# Reviewing nanobody edits against a multi-ubiquitin domain-containing protein

Target, a multi-ubiquitin domain-containing protein or one domain of it: MKKNFTVIINGEPKEVEKRDYSFQEIVTLAYGSYDDSQKSYTMVSTLKNDKGEKHSRDYSFGDSIKMKEGMRINVDSTNRS

Starting nanobody: EVQLVESGGGVVQPGGSLRLSCVASRISVSRSIMAWYRQTPGNQRDWLATILSDGTTNYADSVKGRFTVSRDNAKNTVYLQMNSLRPEDTALYYCRDLIGDYWGQGTLVTVSS

Predicted structure:
């Protein structure tokens, strides 16, 4: 049984464990750190079904993300004003 | 419609350098997540580098230290500077807007003596 999924975070393939991940864990995978004092993060996941149809979901701080094989996650960052 | 147009590919000797350009229209590269990929015949497209809205960059291990992604927001253009090129870097190179999921047409890089 495969213990890890491959997900695509900001274009980069990453091996992740077969478990739910917190918003902060995903931001850390994307950036190497999490800094909510100076940064504002946006997070969108996309997964294609067997027919090629995209299913997208937005996430916020406090959310849990269920990892799935081949899921794409885009995490963007902007400076807090 | 969003368009991404790559250019700068060509033939170069091993050890040489090239700079690829990706000019975007109808999106702003400064407010998107942009990436470079490459593809050899019979293989999937391999991720190379990503530049984020805040300018943070990440690289695949195979190109880290040799390739640099950058952008010029005034020209709405993303660049890939490729140094110390090797024959195995021969591929069709694509830029991609990760937020909109748009691809360019690709530009061919051949590293051969």
């Amino acid at each position: 049984m495969k213990k890890n999924f491959t997900v695509i975070i900001n274009g980069e393939p990453k091996e992740v464990e077969k478990r739910d991940y917190s918003f902060q864990e995903i931001v850390t995978l994307a950036y190497g750190s999490y800094d909510d004092s100076q940064k504002s993060y946006t997070m969108v996941s996309t997964l294609k079904n067997d027919k090629g149809e995209k299913h997208s979901r937005d996430y916020s701080f406090g959310d849990s993300i269920k990892m799935k094989e081949g899921m794409r996650i885009n995490v963007d960052s902007t400076n807090r004003s | 419609e969003v368009q991404l147009v790559e250019s700068g590919g060509g033939v170069v000797q091993p050890g040489g350098s090239l700079r690829l350009s990706c000019v975007a229209s109808r999106i702003s590269v400064s407010r998107s997540i942009m990436a470079w990929y490459r593809q050899t015949p019979g293989n999937q497209r391999d991720w190379l580098a990503t530049i984020l809205s805040d300018g943070t960059t990440n690289y695949a291990d195979s190109v880290k230290g040799r390739f640099t992604v950058s952008r010029d927001n005034a020209k709405n253009t993303v660049y890939l500077q490729m140094n110390s090129l090797r024959p195995e870097d021969t591929a069709l190179y694509y830029c991609r807007d990760l937020i909109g999921d748009y691809w360019g047409q690709g530009t061919l890089v051949t590293v051969s003596s």

The site lies mostly on the target's strands, including the stretch from Arg72 to Asn79 and nearby Lys39 and Lys54. It also takes in the Asn10–Gly11 loop and the helical residues Ala30 and Tyr31. Numbering is sequential along each chain and follows no antibody scheme.

All structures and outcomes here are computed from models of the interface, not measured. Each mutant is made from and compared with the incumbent, the best design so far.

## 1. N58D

With N58D in CDR2, predicted affinity falls sharply. Asn58 hydrogen-bonds to the backbone of target Ala30, whereas the mutant has no reliable binding geometry. Aspartate cannot donate that bond and brings negative charge near target Glu12, and either could explain the loss.

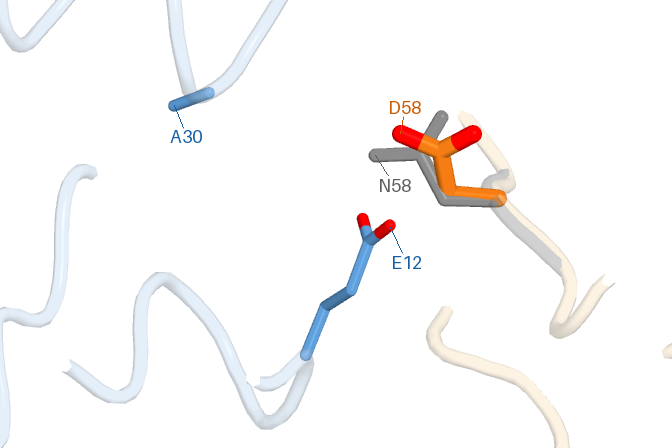
N58D is overlaid on the incumbent's pose near target Glu12 and Ala30, with the old side chain gray, the new one orange and target residues blue. These views use one predicted model apiece and draw its polar contacts as dashes; the description keeps to bonds found in a majority of the models.

## 2. S53N/R96K

S53N/R96K, spanning CDR2 and CDR3, is predicted to diminish binding greatly. Ser53 hydrogen-bonds to target Asp76 through backbone and side chain, while Arg96 sits near the like-charged target Arg72. The mutant cannot be placed with confidence. Asparagine may crowd Asp76, and lysine keeps the positive charge, but their effects are not separated.

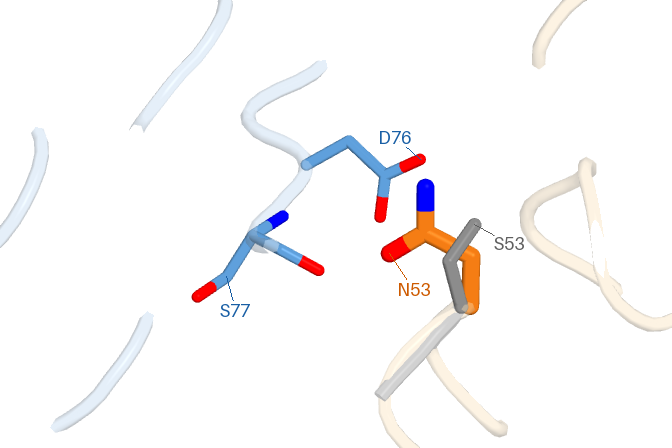
S53N is overlaid on the incumbent's pose beside target Asp76 and Ser77.

## 3. L52M/D54G

The CDR2 pair L52M/D54G sends computed binding far down. Leu52 rests against target Asn10 and Tyr31, and Asp54 forms a salt bridge with target Lys39 and a hydrogen bond to Ser77. No dependable complex emerges, plausibly because glycine removes the carboxylate and loosens the loop, though methionine may contribute.

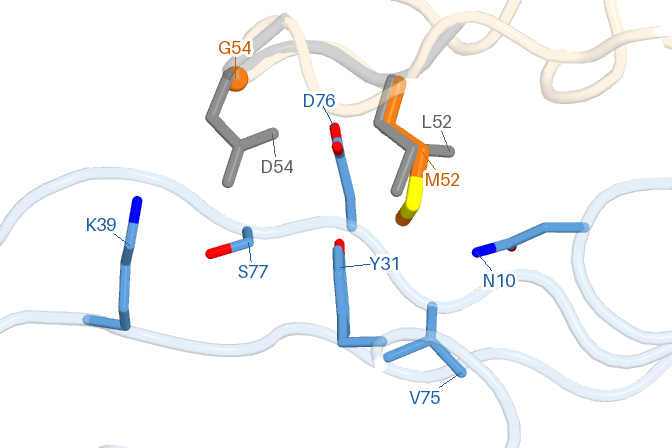
L52M/D54G is overlaid on the incumbent's pose among target Asn10, Tyr31, Lys39 and Ser77.

## 4. T50K/L98T

For T50K/L98T, predicted affinity falls steeply. Thr50 in CDR2 hydrogen-bonds to the backbone of target Asn10, while Leu98 in CDR3 lies against Asn10 and Gly11 and bonds through its backbone to Asn74. The mutant's placement is uncertain. Lysine may be too long beside the target loop, and threonine offers less nonpolar surface than leucine.

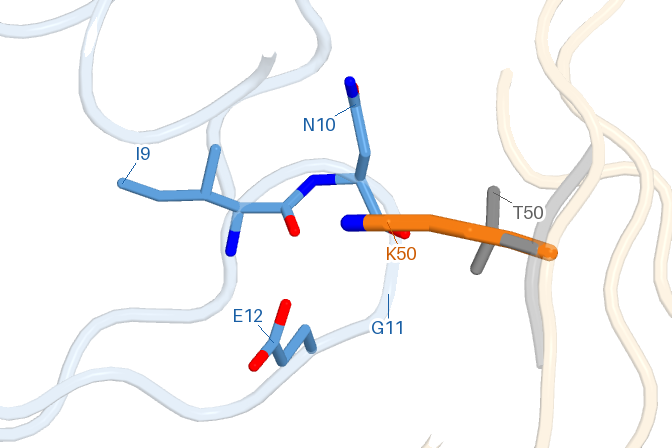
T50K is overlaid on the incumbent's pose beside target Ile9 through Glu12.

## 5. T50Q

T50Q alone is predicted to diminish binding severely. Where Thr50 fits against target Asn10 and bonds to its backbone, glutamine yields no trustworthy arrangement. Since glutamine can also form hydrogen bonds, threonine's compact shape probably matters as well as its polarity.

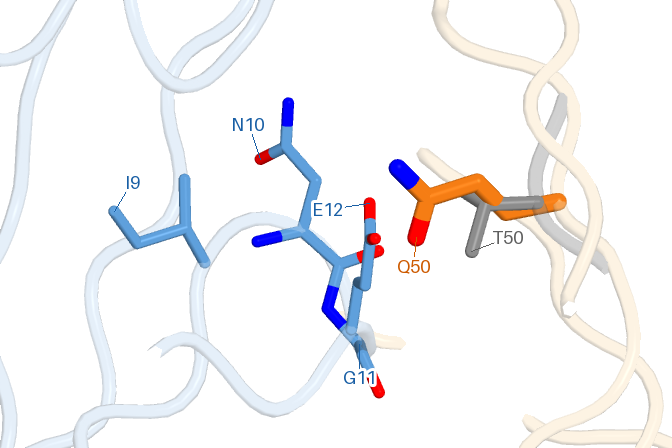
T50Q is overlaid on the incumbent's pose near target Asn10 and Gly11.

## 6. I33S

After I33S in CDR1, computed binding goes down by a wide margin. Ile33 packs against target Asn74 and Asp76, and the serine mutant finds no convincing position. Even these polar target residues appear to benefit from a hydrocarbon neighbor, which serine cannot supply.

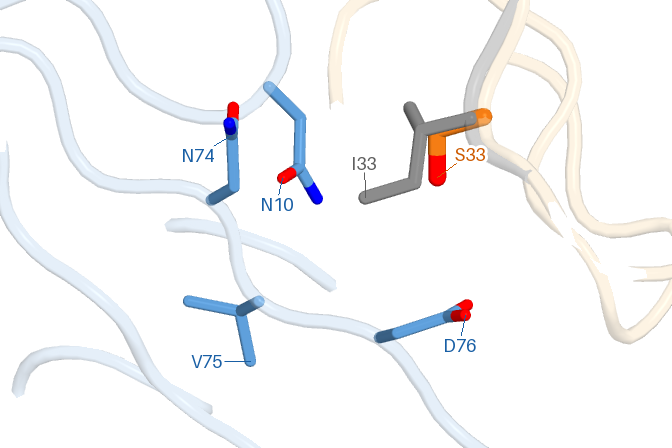
I33S is overlaid on the incumbent's pose near target Asn10, Asn74 and Asp76.

## 7. L52W/R96D

L52W/R96D makes predicted affinity fall heavily. The incumbent has Leu52 against target Asn10 and Tyr31 and Arg96 near target Arg72, but the mutant's contacts cannot be assigned reliably. Aspartate could in principle attract Arg72, so tryptophan's bulk is a reasonable suspect, although neither edit is tested alone.

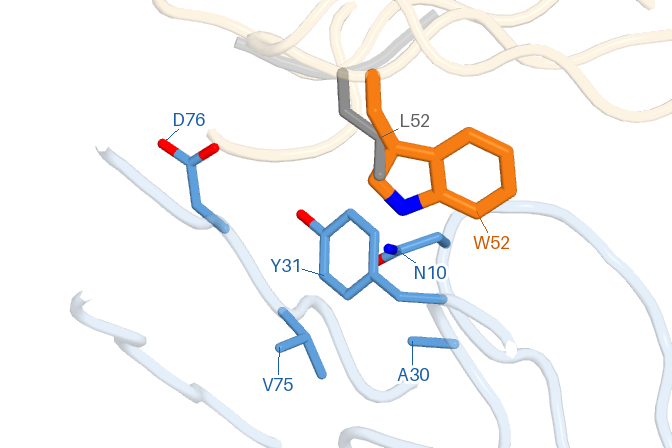
L52W is shown with target Asn10, Ala30, Tyr31, Val75 and Asp76.

## 8. T50K/D101P

T50K/D101P is predicted to diminish binding drastically. It replaces both Thr50 at target Asn10 and Asp101, the CDR3 residue that forms salt bridges with target Lys54 and Arg72. The resulting complex is poorly defined. Crowding by lysine, the missing acid and proline's backbone constraint could all contribute.

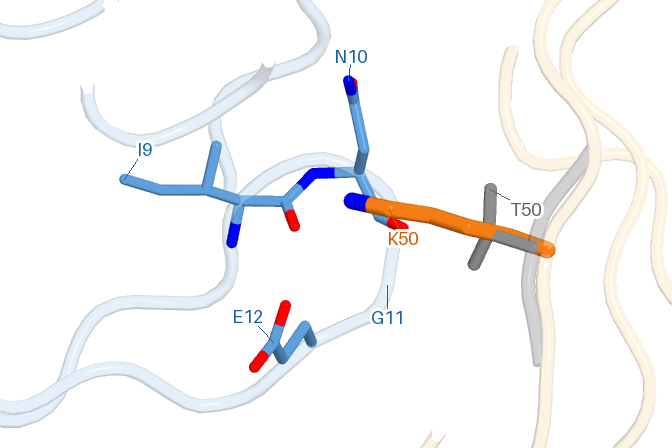
T50K is overlaid on the incumbent's pose alongside target Ile9, Asn10, Gly11 and Glu12.

## 9. D101W

With D101W, computed binding goes down. Tryptophan cannot reproduce the salt bridges from Asp101 to target Lys54 and Arg72, and the model offers no secure placement. Lost charge pairing or added bulk may be responsible.

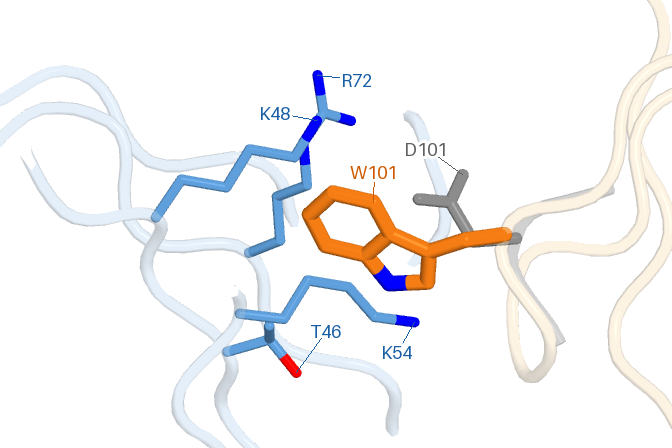
D101W is shown with target Thr46, Lys48, Lys54 and Arg72.

## 10. I33P/R96P

I33P/R96P leaves predicted affinity about level, so the starting design remains the incumbent. Pro33 touches target Asn10 and Asn74 instead of Asn74 and Asp76, and Pro96 removes the charge near Arg72 without making a lasting contact.

Elsewhere, binder Ala35 and Ile99 gain packing with target Gly11 and Arg72, respectively. Binder Trp47 loses its packing with Gly11, Thr50 its packing with Asn10, and Ser53 its backbone bond to Asp76. These gains and losses may cancel.

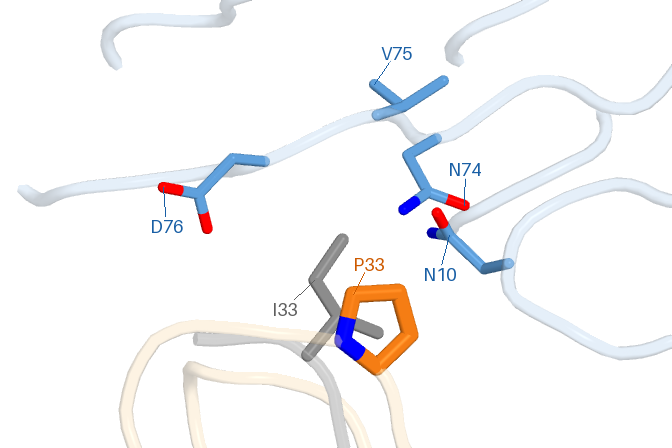
I33P is shown with target Asn10, Asn74, Val75 and Asp76.

## 11. L52S

With L52S, predicted affinity rises sharply, and this mutant becomes the incumbent. Ser52 keeps leucine's contact with target Tyr31 but gives up Asn10. Nearby, binder Asp54 gains a backbone-to-backbone hydrogen bond with target Ser77 and packing against Thr78.

The smaller residue seems to let CDR2 settle against the target strand. That apparently outweighs the packing lost between binder Trp47 and target Pro13, and between binder Thr50 and target Asn10.

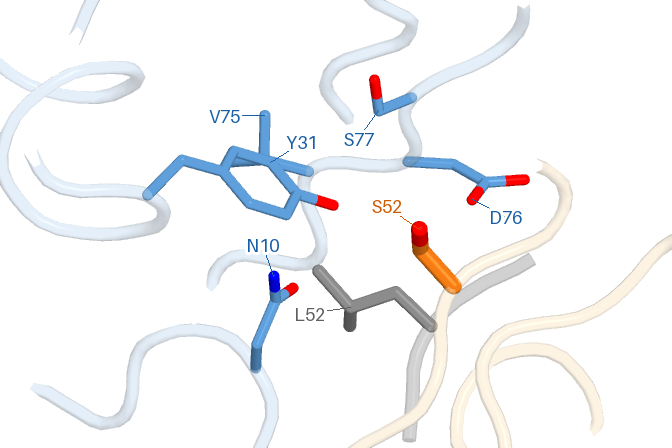
L52S is shown with target Asn10, Tyr31 and Val75 through Ser77.

## 12. D54G

Adding D54G to the L52S incumbent drives computed binding far down. Asp54 pairs with target Lys39, hydrogen-bonds to Ser77 and lies against Ser77 and Thr78, while the glycine mutant has no credible docking. This isolated edit suggests that aspartate anchors CDR2, although glycine's flexibility may add to the cost.

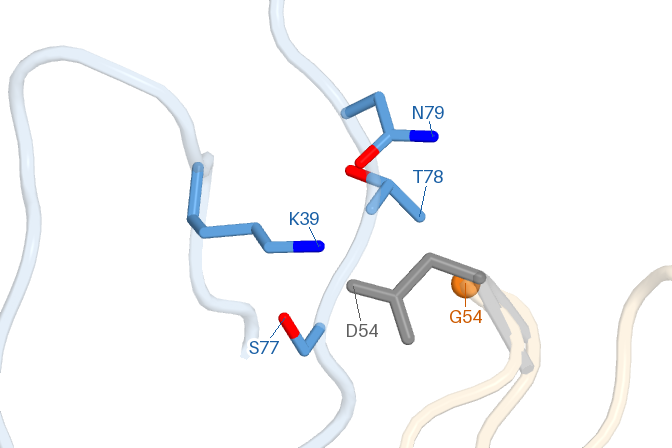
D54G is overlaid on the incumbent's pose near target Lys39, Ser77 and Thr78.

## 13. T57I/R96Q

T57I/R96Q is predicted to boost binding, and both edits join L52S in the incumbent. CDR2 position 57 has no persistent target contact before or after. Neutral Gln96 only grazes target Arg72, where arginine had placed a like charge.

Binder Thr50 regains packing with target Asn10, Leu98 trades packing with Gly11 for Asn74, and binder Tyr37 loses a hydrogen bond to the Gly11 backbone. Relief of repulsion is a plausible explanation, but an indirect contribution from Ile57 cannot be excluded.

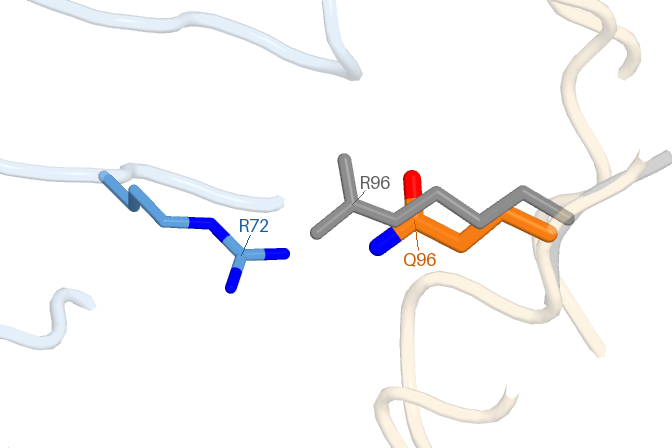
R96Q is shown beside target Arg72.

## 14. S53G/T56S

Under S53G/T56S, both in CDR2, predicted affinity falls. Gly53 retains the backbone hydrogen bond to target Asp76 but lacks serine's side-chain bond. Ser56 still meets target Tyr31, as threonine does. The missing hydroxyl at 53 is the more visible cause, though losing threonine's methyl group may also count.

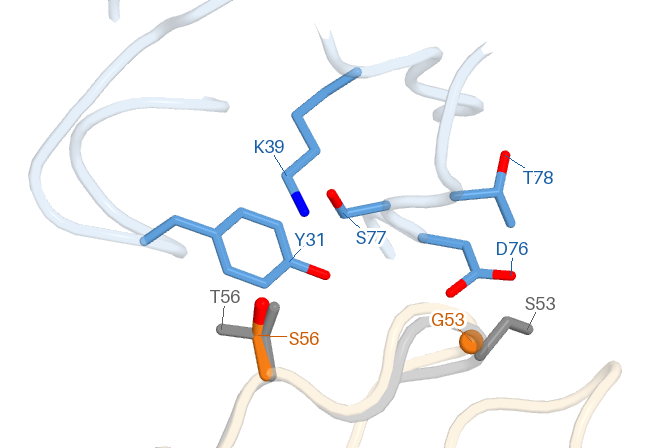
S53G/T56S is shown with target Tyr31, Lys39 and Asp76 through Thr78.

## 15. N58Q

N58Q leaves computed binding essentially unchanged and is not carried forward. In this incumbent, Asn58 only brushes target Ala30 and Tyr31, and Gln58 does likewise. A longer neutral amide seems tolerable here, in contrast to the acid tried on the starting design.

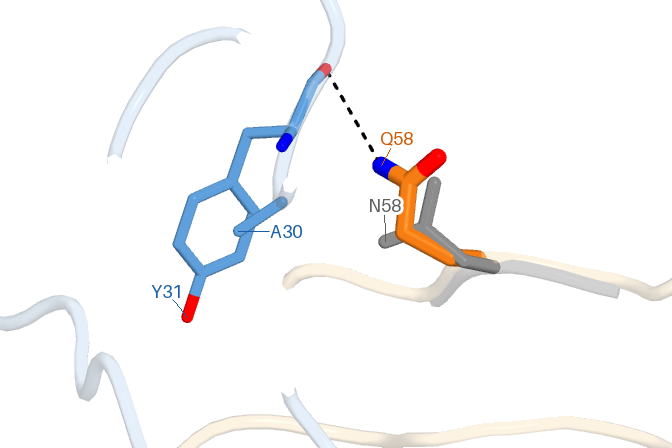
N58Q is shown beside target Ala30 and Tyr31.

## 16. S53K/D54Q

S53K/D54Q is predicted to diminish binding greatly. The incumbent's Ser53 holds target Asp76 while Asp54 engages Lys39, Ser77 and Thr78, but the mutant has no well-defined position. Lysine might attract Asp76 yet is probably too large for serine's place, and glutamine cannot form the salt bridge.

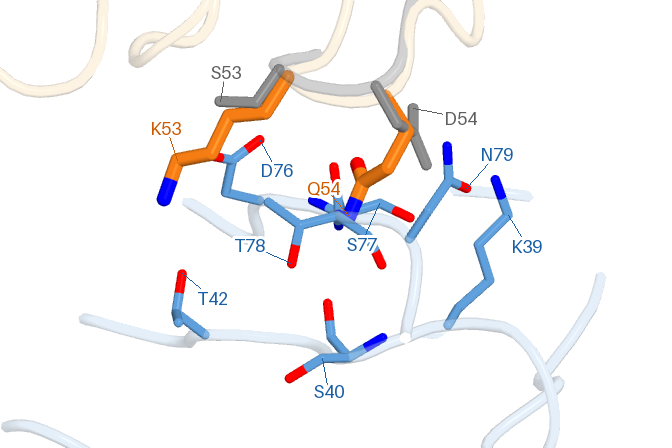
S53K/D54Q is overlaid on the incumbent's pose near target Lys39 and Asp76 through Asn79.

## 17. S53T/D101E

With S53T/D101E, computed binding goes down and the incumbent stays. Thr53 preserves serine's hydrogen bonds to target Asp76 and adds packing against Thr78. Glu101 forms a salt bridge with target Lys54, which Asp101 now scarcely reaches. Binder Leu98 loses its packing with target Asn74, but the contacts do not clearly explain the decline.

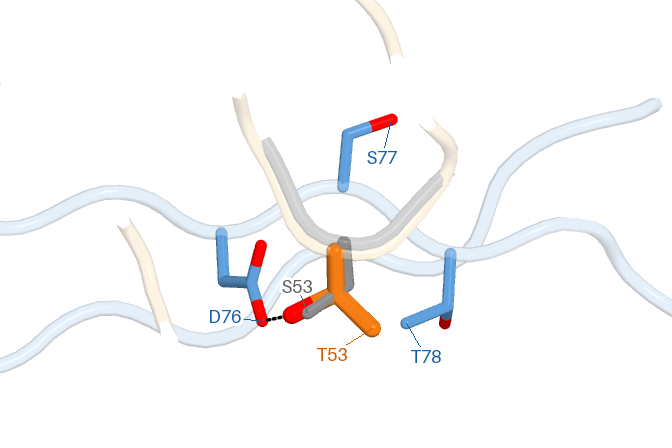
S53T is shown with target Asp76, Ser77 and Thr78.

## The resulting design and what the target favors

The best design carries L52S/T57I/R96Q, with a confidently modelled interface and predicted affinity far above that of the start.

Final nanobody: EVQLVESGGGVVQPGGSLRLSCVASRISVSRSIMAWYRQTPGNQRDWLATISSDGTINYADSVKGRFTVSRDNAKNTVYLQMNSLRPEDTALYYCQDLIGDYWGQGTLVTVSS

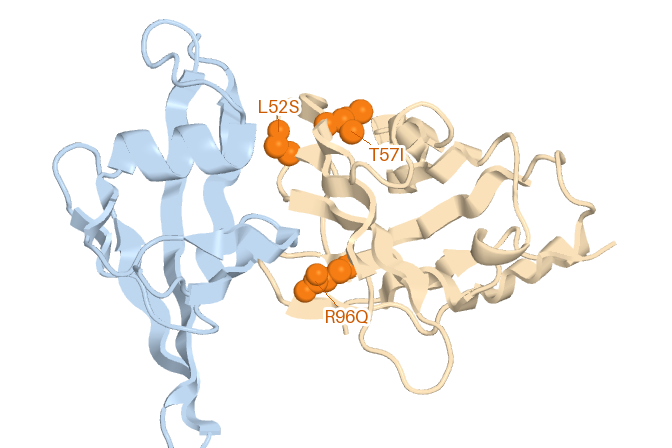
The final complex shows the target in pale blue and the binder in pale orange, with side chains that differ from the start as orange spheres.

The predictions favor a compact, polar CDR2. Binder Asp54 supplies the acid for target Lys39 and holds Ser77 and Thr78, Ser53 offers a small hydroxyl to Asp76, and Thr50 bonds to the Asn10 backbone. Position 52 does best with serine, which joins Thr56 against target Tyr31.

Around this core, the models favor nonpolar packing: binder Ile33 against target Asn74 and Asp76, Leu98 against Asn10 and Asn74, and the unedited framework Trp47 against Gly11 and Glu12. Neutral glutamine at 96 appears to suit target Arg72, though its benefit is seen only together with Ile57.

The predictions argue against long side chains at 50, serine at 33, glycine at 54, aspartate at 58 and tryptophan at 101. Every replacement of Ser53 also loses ground, as do methionine and tryptophan at 52, although always in paired edits. An added salt bridge does not guarantee higher predicted affinity, and the close fit of short CDR2 side chains is the feature most worth preserving.